# Side-chain replacements in a nanobody against a MIP18 family-like protein

A phenylalanine on a helix of the target, a MIP18 family-like domain-containing protein from Thermococci, lies among several side chains of the nanobody examined here. Around it are mostly nonpolar helical residues, and loops bearing two histidines and another phenylalanine. Every structure and binding verdict below comes from computation, not measurement.

Target sequence: MGRREILELLKSVKNPFTDMDIVSEGLVTKVEVDEVENKVRIYVAFARHTPPHPFVMAVNWPLQAKIVRDMVKVLEDKVGYLEILDDTTLQRYYPLNDEE

Starting nanobody: QLQLVESGGGLVQAGGSLRLSCTASGSTSAMGWFRQGPGKEREFVAVIVIRAGLIYYVDSVKGRFTISRDNAKNTLYLQMNSLKSEDTAVYYCAAIPLSDLEYGYWGKGTRVTVSS

Structure prediction before any mutation:
């Protein structure tokens, strides 16, 4: 699956805070595709738009988690391996083994 | 500049109820409550994300506290039931203005004291 098709699928994912799709609003900033290995890596602009203000973080972190779940839902059956990373900090949002 | 004015704090017996109010001077994209107990750090209590209608609570208040909003008055409420001594804190209203999603504002706080 190519970069263009991945971006079209991601346009169905909305940011609940802005009510805009994550591609059109610029949250998805890079998509890397390895078609031989069927691996996709997606970069999102979460950290650089979430300043370290306690209330701004409390609003944005649950919404960002929902956006990641929605991205996984539209892509997981169409790619062999998926990673979702922050475009600034490189923090991994997916996959996670978050037990807490 | 967004102004936040809290009211409704006071002294109440354990098991009692209080309702906090916070009125914002302008339109907001999210509003919520934090609290700071004696000798503790400020902690998240509850938030409404207004456009999406999403509501979140810290686990320790789920089932006891209810956050709500009157959009016509730009007023946020926190109904606190079954109050416990550990709920004693200064409660701060917080908001993100509609015009700038990366700015957070605090109210001055309202004190809640729960006596056993």
């Amino acid at each position: 699956m190519g970069r263009r098709e991945i971006l079209e699928l991601l346009k169905s994912v909305k940011n609940p805070f802005t009510d805009m799709d994550i591609v059109s609003e610029g949250l998805v900033t890079k998509v890397e595709v390895d078609e031989v290995e069927n691996k996709v890596r997606i970069y999102v602009a979460f950290a650089r738009h979430t300043p370290p203000h306690p209330f701004v973080m409390a609003v944005n972190w649950p919404l960002q988690a929902k956006i990641v779940r929605d991205m996984v839902k539209v892509l997981e059956d169409k790619v062999g391996y998926l990673e979702i990373l922050d475009d600034t900090t490189l923090q991994r949002y997916y996959p996670l083994n978050d037990e807490e | 500049q967004l102004q936040l004015v809290e009211s409704g704090g006071g002294l109440v017996q354990a098991g009692g109820s209080l309702r906090l109010s916070c009125t914002a001077s302008g339109s907001t994209s999210a509003m919520g409550w934090f609290r700071q107990g004696p000798g503790k750090e400020r902690e998240f209590v509850a938030v409404i994300v207004i456009r999406a209608g999403l509501i979140y609570y810290v686990d320790s208040v789920k089932g006891r506290f209810t956050i709500s909003r009157d959009n016509a008055k730009n007023t946020l409420y926190l109904q606190m039931n079954s109050l416990k001594s550990e709920d004693t804190a200064v409660y701060y209203c917080a908001a993100i203005p509609l015009s700038d999603l990366e700015y957070g504002y605090w109210g001055k706080g309202t004190r809640v004291t729960v006596s056993s």

Numbering runs sequentially along each chain, without an antibody scheme, and residues belong to the nanobody unless marked as the target's. Each design is made from and compared with the reference, the best design so far.

## Gly32 to Arg and Ile96 to Glu

Gly32 grazes target Phe55, while Ile96 rests against target Phe17, Phe55, Val56 and Val59. For these replacements, the model expects binding to fall sharply. No reliable pose emerges, plausibly because burying charges against a nonpolar patch is costly.

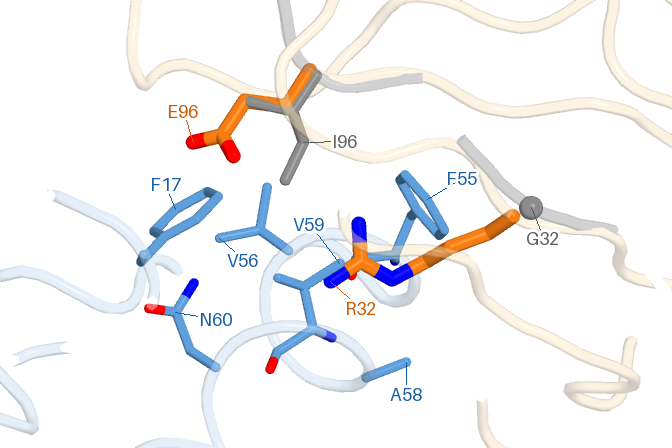
Gly32 to Arg and Ile96 to Glu overlaid on the reference pose near target Phe17, Phe55 and Val59, with old side chains gray, new ones orange and target residues blue. Dashes in these pictures mark polar contacts in a single prediction; some don't hold up in repeat predictions, and the text doesn't count them.

## Ala30 to Lys and Gly32 to Ala

Ala30 touches target Phe55 and Val59, and Gly32 lies just within reach of the former. When both are replaced, predicted binding weakens greatly. The model cannot place the nanobody confidently; one or both positions may lack room.

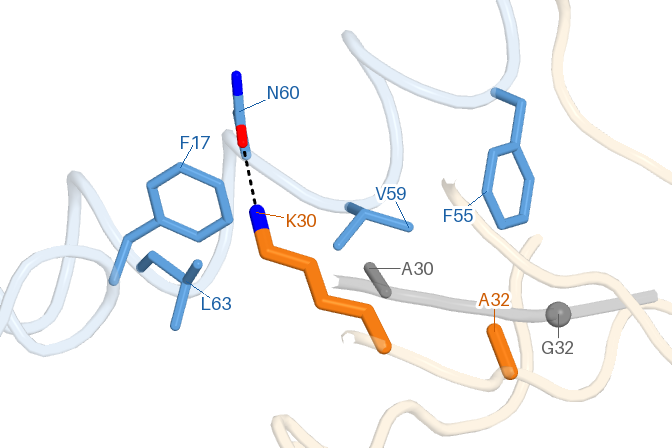
Ala30 to Lys and Gly32 to Ala, near target Phe55 and Val59.

## Val47 to Leu

Val47 contacts target Phe55. The Leu47 form is predicted to perform better than the reference, and takes its place. Leucine also reaches target Ala58 and Val59, although Phe44 loses target Ala58. The longer side chain probably fills the space beside the helix more completely.

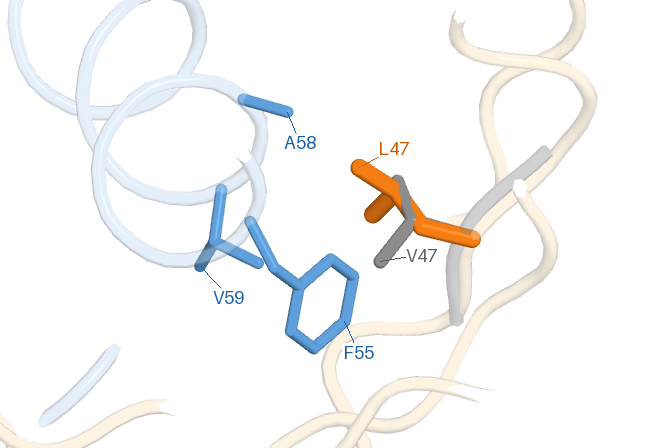
Val47 to Leu, with target Phe55, Ala58 and Val59.

## Ser29 to Ala and Tyr56 to Ile

Ser29 meets target Phe17, and Tyr56 meets target Pro62. This pair is worth a look because it improves predicted binding, and both replacements carry forward. Each keeps its partner, while Leu54 loses target Pro16. Compact nonpolar groups may suit these rings, but neither replacement can be credited alone.

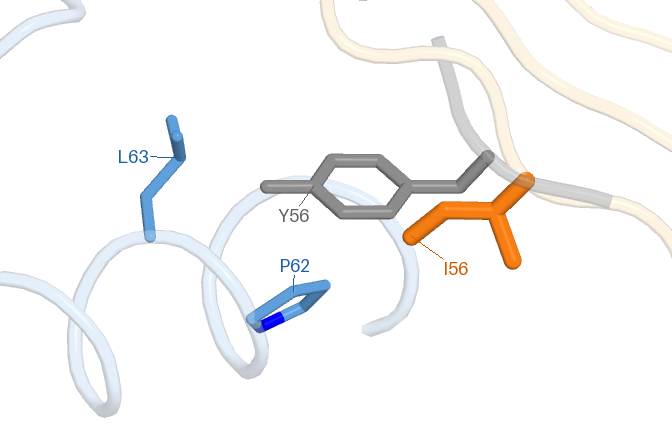
Tyr56 to Ile, beside target Pro62 and Leu63.

## Leu47 to Val and Gly104 to Ala

Leu47 spans target Phe55, Ala58 and Val59; the Gly104 backbone hydrogen-bonds to target His53. Here the model expects binding to drop steeply. Val47 retains only target Phe55, though Phe44 regains target Ala58. Ala104 touches target His53 and Phe55, but the hydrogen bonds from position 104 and Trp106 to that histidine disappear. Undoing the leucine probably explains part of the loss.

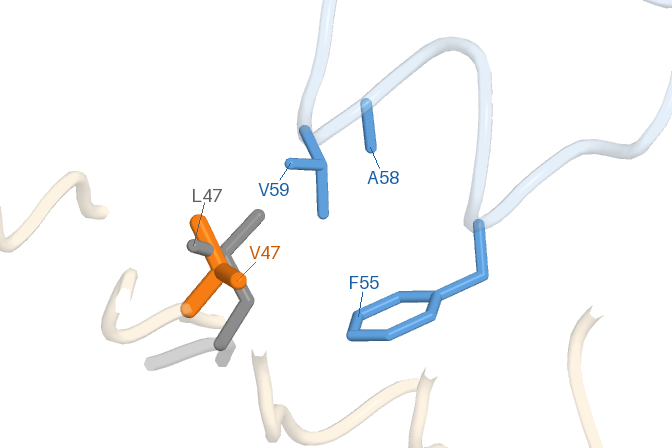
Leu47 to Val, with target Phe55, Ala58 and Val59.

## Glu102 to Asp

Glu102 hydrogen-bonds to target His49 and lies against both it and target Pro51. With aspartate, modelled binding persists about unchanged, and the reference stands. The same contacts remain, suggesting that the shorter acid still reaches far enough.

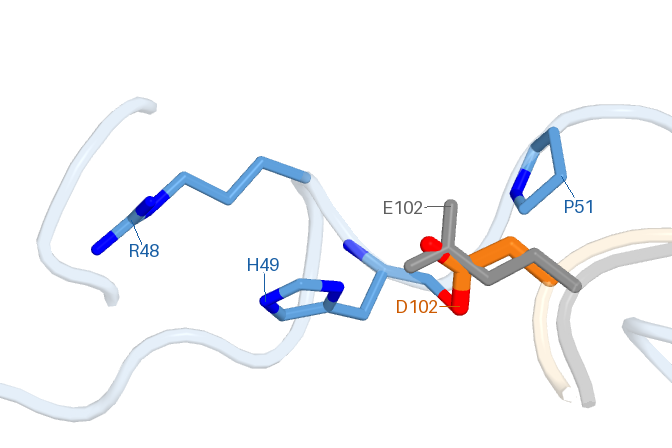
Glu102 to Asp, near target Arg48, His49 and Pro51.

## Ala94 to Leu and Leu101 to Lys

Ala94 sits against target Phe55, and Leu101 against target Phe17. This form performs far worse than the reference in the prediction and yields no dependable pose. Leucine may crowd one ring, or lysine may bring an unwelcome charge to the other.

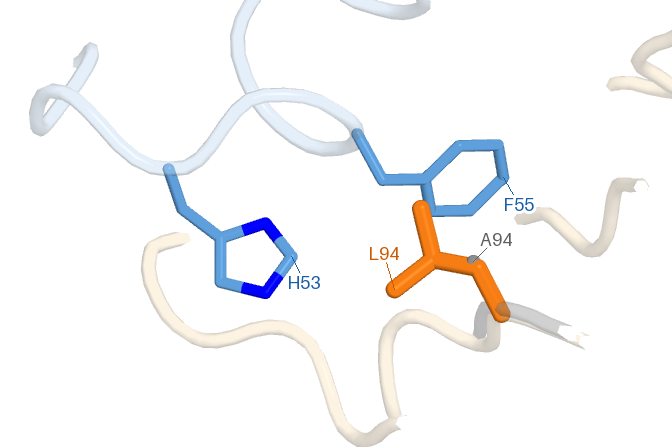
Ala94 to Leu overlaid on the reference pose, near target His53 and Phe55.

## Ala29 to Ile and Ile96 to Val

Both original residues touch target Phe17, and Ile96 also covers target Phe55, Val56 and Val59. The replacements severely impair predicted binding. Without a trustworthy pose, excess bulk at 29 and lost packing at 96 both remain possible causes.

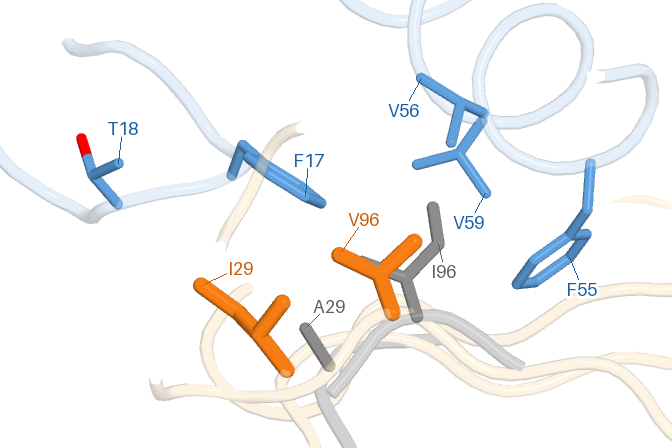
Ala29 to Ile and Ile96 to Val, around target Phe17 and Phe55.

## Val49 to Leu and Ala94 to Leu

Val49 contacts target Phe17 and Leu63, while Ala94 adjoins target Phe55. For this pair, the model expects much weaker binding. Leu49 trades target Leu63 for target Pro16 and Val59, and Leu94 keeps its partner. The contacts do not explain the loss, though the recurrence of Leu94 makes crowding there a suspect.

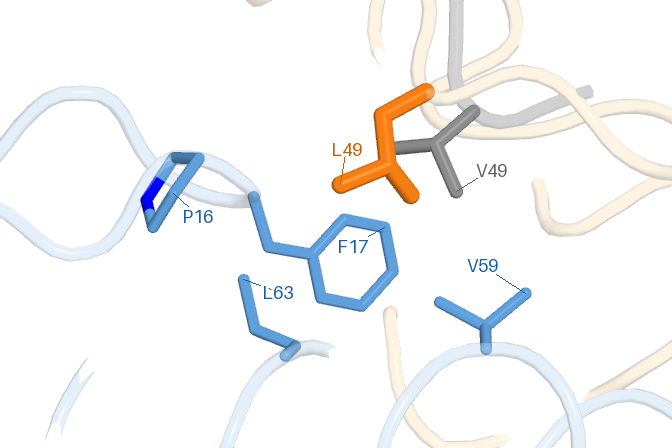
Val49 to Leu, among target Pro16, Phe17, Val59 and Leu63.

## Ala29 to Leu and Ile56 to Phe

Ala29 faces target Phe17, and Ile56 faces target Pro62. When both are enlarged, predicted binding weakens markedly. Both contacts survive, Phe56 adds target Leu63, and Leu54 regains target Pro16. Extra contacts need not mean a better fit, and these positions may prefer smaller groups.

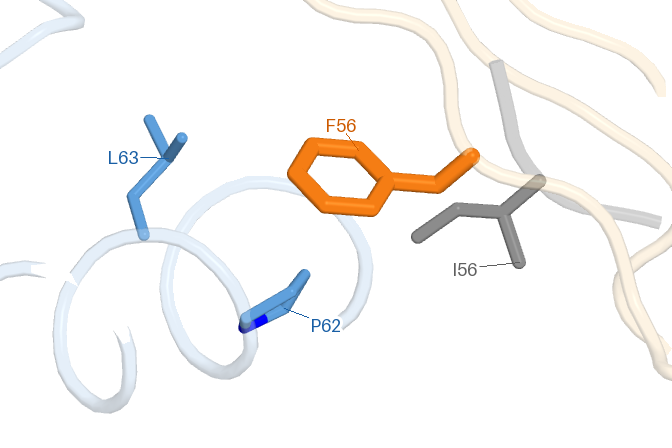
Ile56 to Phe, beside target Pro62 and Leu63.

## Ala94 to Tyr

The methyl group of Ala94 meets target Phe55. The Tyr94 form is predicted to perform far worse than the reference, and its placement is uncertain. This single replacement isolates position 94, where a large side chain probably competes for the space the target's ring occupies.

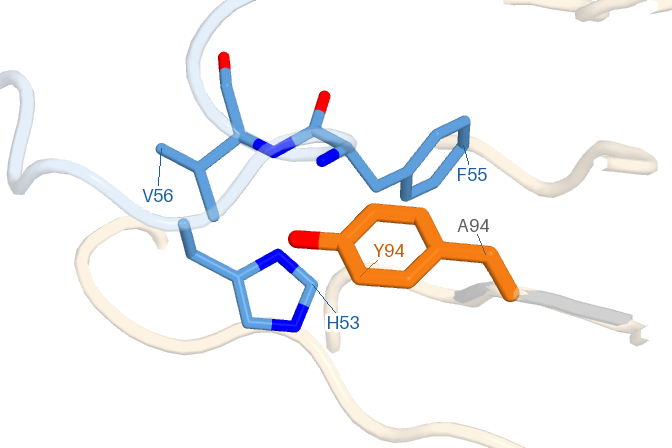
Ala94 to Tyr overlaid on the reference pose, near target His53, Phe55 and Val56.

## Tyr103 to Ile and Gly104 to Glu

Tyr103 only brushes target Val56; Gly104 makes its backbone hydrogen bond to target His53. The pair merits attention because it improves predicted binding, and it becomes the reference.

Ile103 remains peripheral. Glu104 lies against target His53 and Phe55 and hydrogen-bonds to the backbone of target Phe55 and Val56, while Trp106 gives up target His53 and Pro54. Backbone amides near the start of a helix are good partners for a carboxylate, which may explain the gain, although Glu104 is not tested alone.

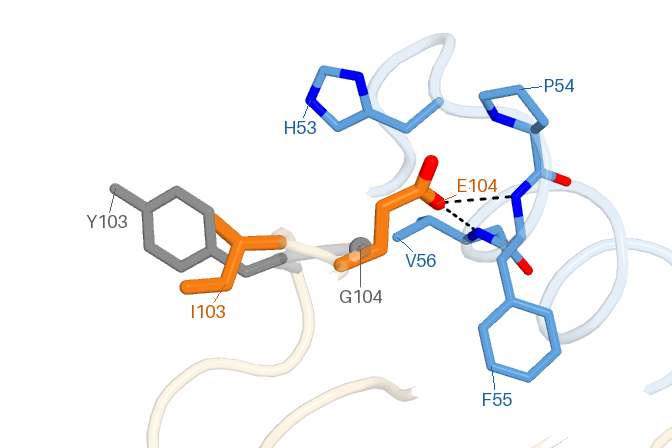
Tyr103 to Ile and Gly104 to Glu, with target His53, Phe55 and Val56.

## Ile56 to Thr and Glu104 to Met

Ile56 covers target Pro62, and Glu104 bonds to the backbone of target Phe55 and Val56. For these replacements, the model expects a large fall in binding and finds no convincing pose. Methionine cannot reproduce the carboxylate's hydrogen bonds, and threonine offers less nonpolar surface; either could contribute.

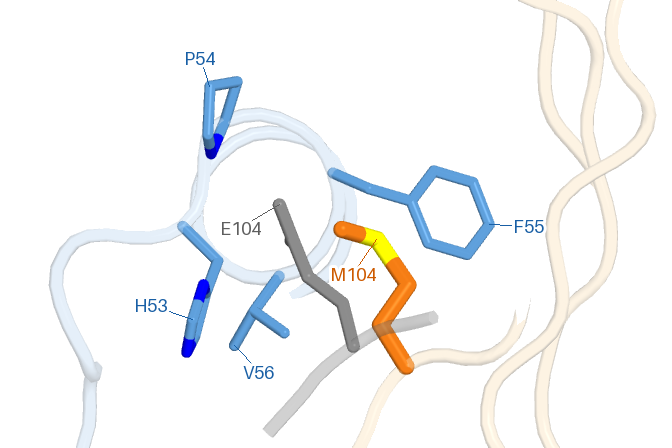
Glu104 to Met, with target His53, Phe55 and Val56.

## Ala29 to Leu and Ile103 to Val

Ala29 contacts target Phe17, whereas Ile103 scarcely reaches target Val56. When both are replaced, binding is expected to weaken. The contacts stay the same and offer no explanation, but the result fits the earlier losses in designs with bulk at 29.

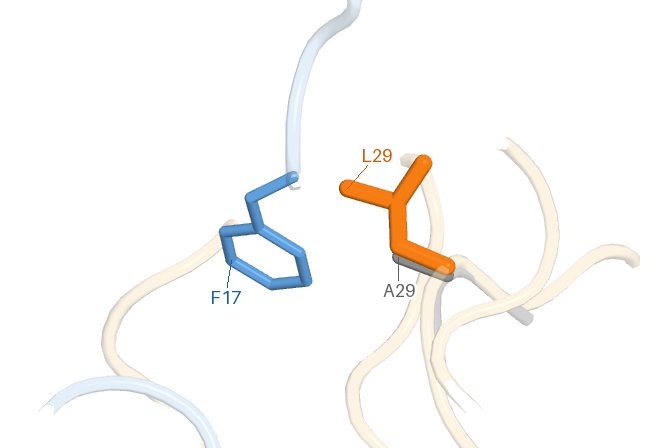
Ala29 to Leu, beside target Phe17.

## Ala29 to Tyr and Glu102 to Arg

Ala29 adjoins target Phe17, and Glu102 engages target His49 and Pro51. This form is computed to bind far worse than the reference. Arg102 loses the histidine, including the hydrogen bond. Tyr29 still touches target Phe17, but Val49 and Ile96 no longer do, and Ala52 leaves target Pro16. The tyrosine may be pushing that loop away.

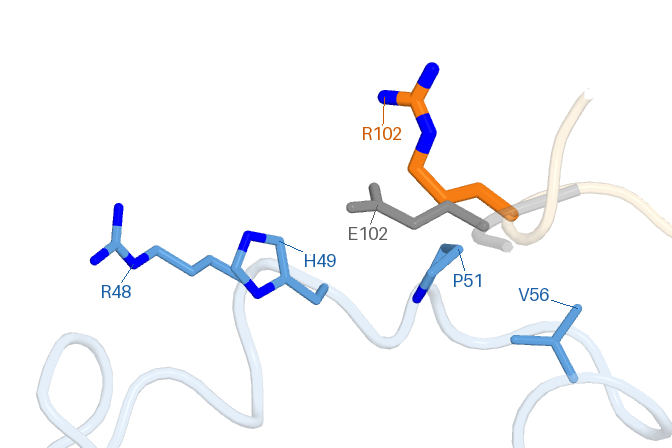
Glu102 to Arg, near target Arg48, His49 and Pro51.

## Leu47 to Gln and Leu101 to His

Leu47 lies across target Phe55, Ala58 and Val59, and Leu101 touches target Phe17. The pair is instructive because it hardly moves predicted binding; neither replacement is kept. Gln47 retains target Phe55 and Val59 and hydrogen-bonds to the backbone of target Ala58, while His101 stays against target Phe17. Polar side chains seem tolerable here when they preserve packing.

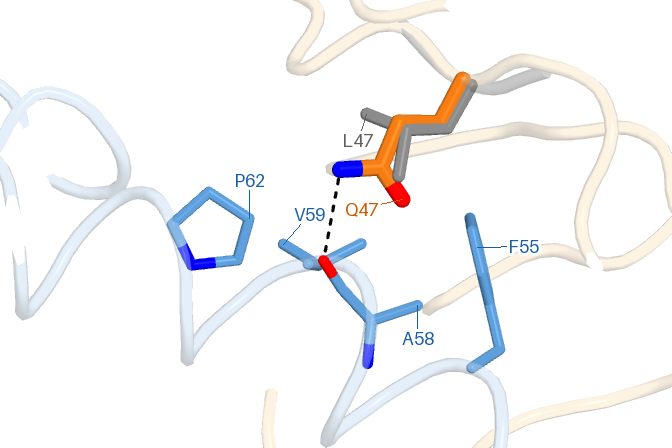
Leu47 to Gln, with target Phe55, Ala58 and Val59.

## Val49 to Ile

In the present reference, Val49 contacts only target Phe17. For isoleucine, the model expects binding to hold, so valine stays. Ile49 adds target Val59 and Leu63, but Leu54 loses target Leu63, and the changes may offset each other.

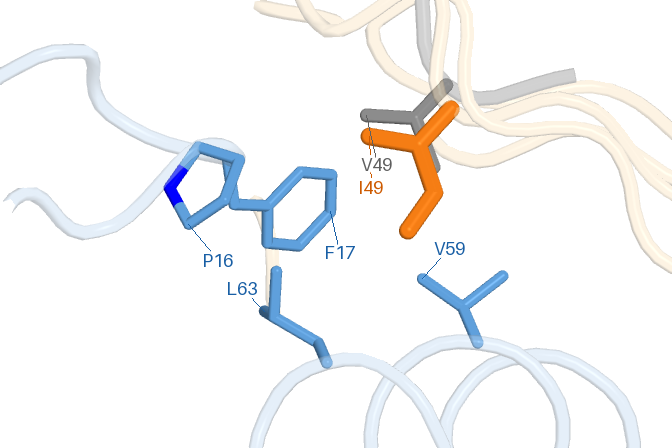
Val49 to Ile, among target Phe17, Val59 and Leu63.

## Ala95 to Met and Glu102 to Leu

Ala95 makes glancing contact with target Phe55; Glu102 hydrogen-bonds to target His49. With these replacements, modelled binding weakens. Met95 remains marginal, Leu102 touches target His49 and Pro51 without the hydrogen bond, and Ala30 loses target Val59. The missing bond is a plausible cause, though methionine may also disturb nearby packing.

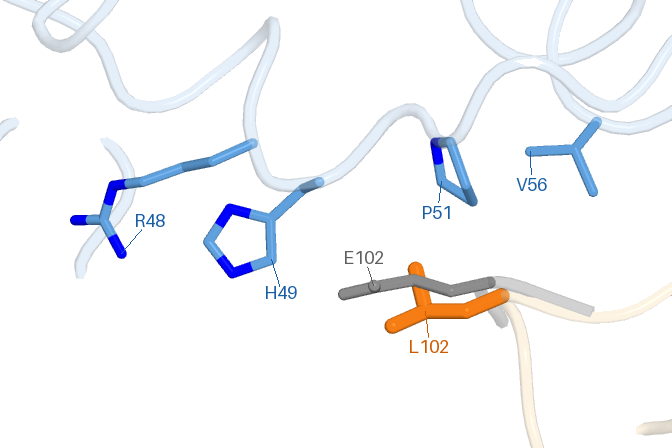
Glu102 to Leu, near target His49 and Pro51.

## Arg51 to Ser and Ile103 to Val

Arg51 rests against target Asp19, and Ile103 skims target Val56. This form is predicted to perform on a par with the reference, which is retained. Ser51 hydrogen-bonds to the backbone of target Pro16 and Phe17, perhaps compensating for the lost arginine contact. Val103 stays peripheral and appears tolerated, pointing to Leu29 as the likelier liability in their earlier pairing.

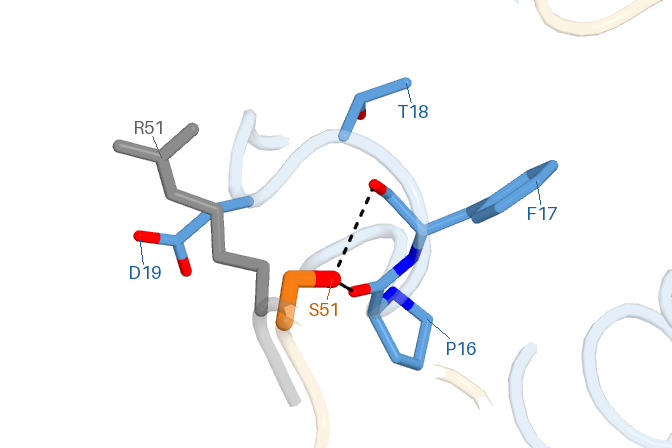
Arg51 to Ser, beside target Pro16, Phe17 and Asp19.

## What the target asks of a binder

The highest-ranked design combines Ser29 to Ala, Val47 to Leu, Tyr56 to Ile, Tyr103 to Ile and Gly104 to Glu. It is predicted to bind far better than the starting nanobody, with a confidently modelled interface.

Final sequence: QLQLVESGGGLVQAGGSLRLSCTASGSTAAMGWFRQGPGKEREFVALIVIRAGLIIYVDSVKGRFTISRDNAKNTLYLQMNSLKSEDTAVYYCAAIPLSDLEIEYWGKGTRVTVSS

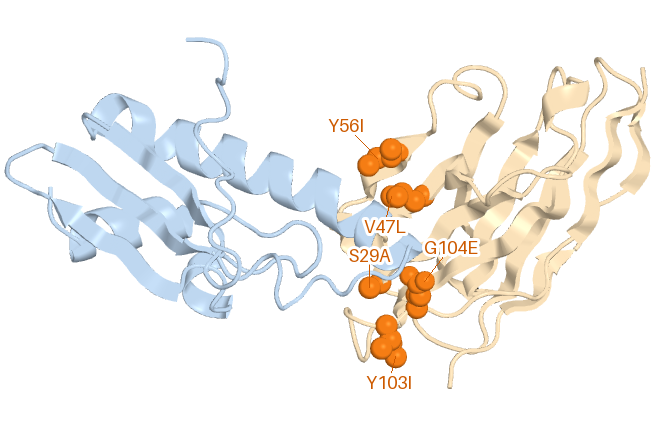
The final complex, with the target pale blue, the nanobody pale orange and side chains that differ from the start as orange spheres.

The predictions favor close, largely nonpolar packing around the target's two phenylalanines. Ala30, Phe34, Leu47, Ala94, Ile96 and Trp106 surround target Phe55, while Ala29, Val49, Ile96 and Leu101 meet target Phe17. Positions 29, 30, 32 and 94 fare best when small, and position 47 benefits from more reach than valine offers. Isoleucine is favored at 96, bridging both rings, and at 56, against target Pro62.

At the polar edge, the predictions favor glutamate or aspartate at 102 for target His49, and glutamate at 104 for the backbone of the target helix. They discourage removing those acids, placing charge at 30, 32 or 96, and adding bulk at 29 or 94. The preferences at 47 and 94 are the best supported, because single replacements isolate them; most others are inferred from pairs.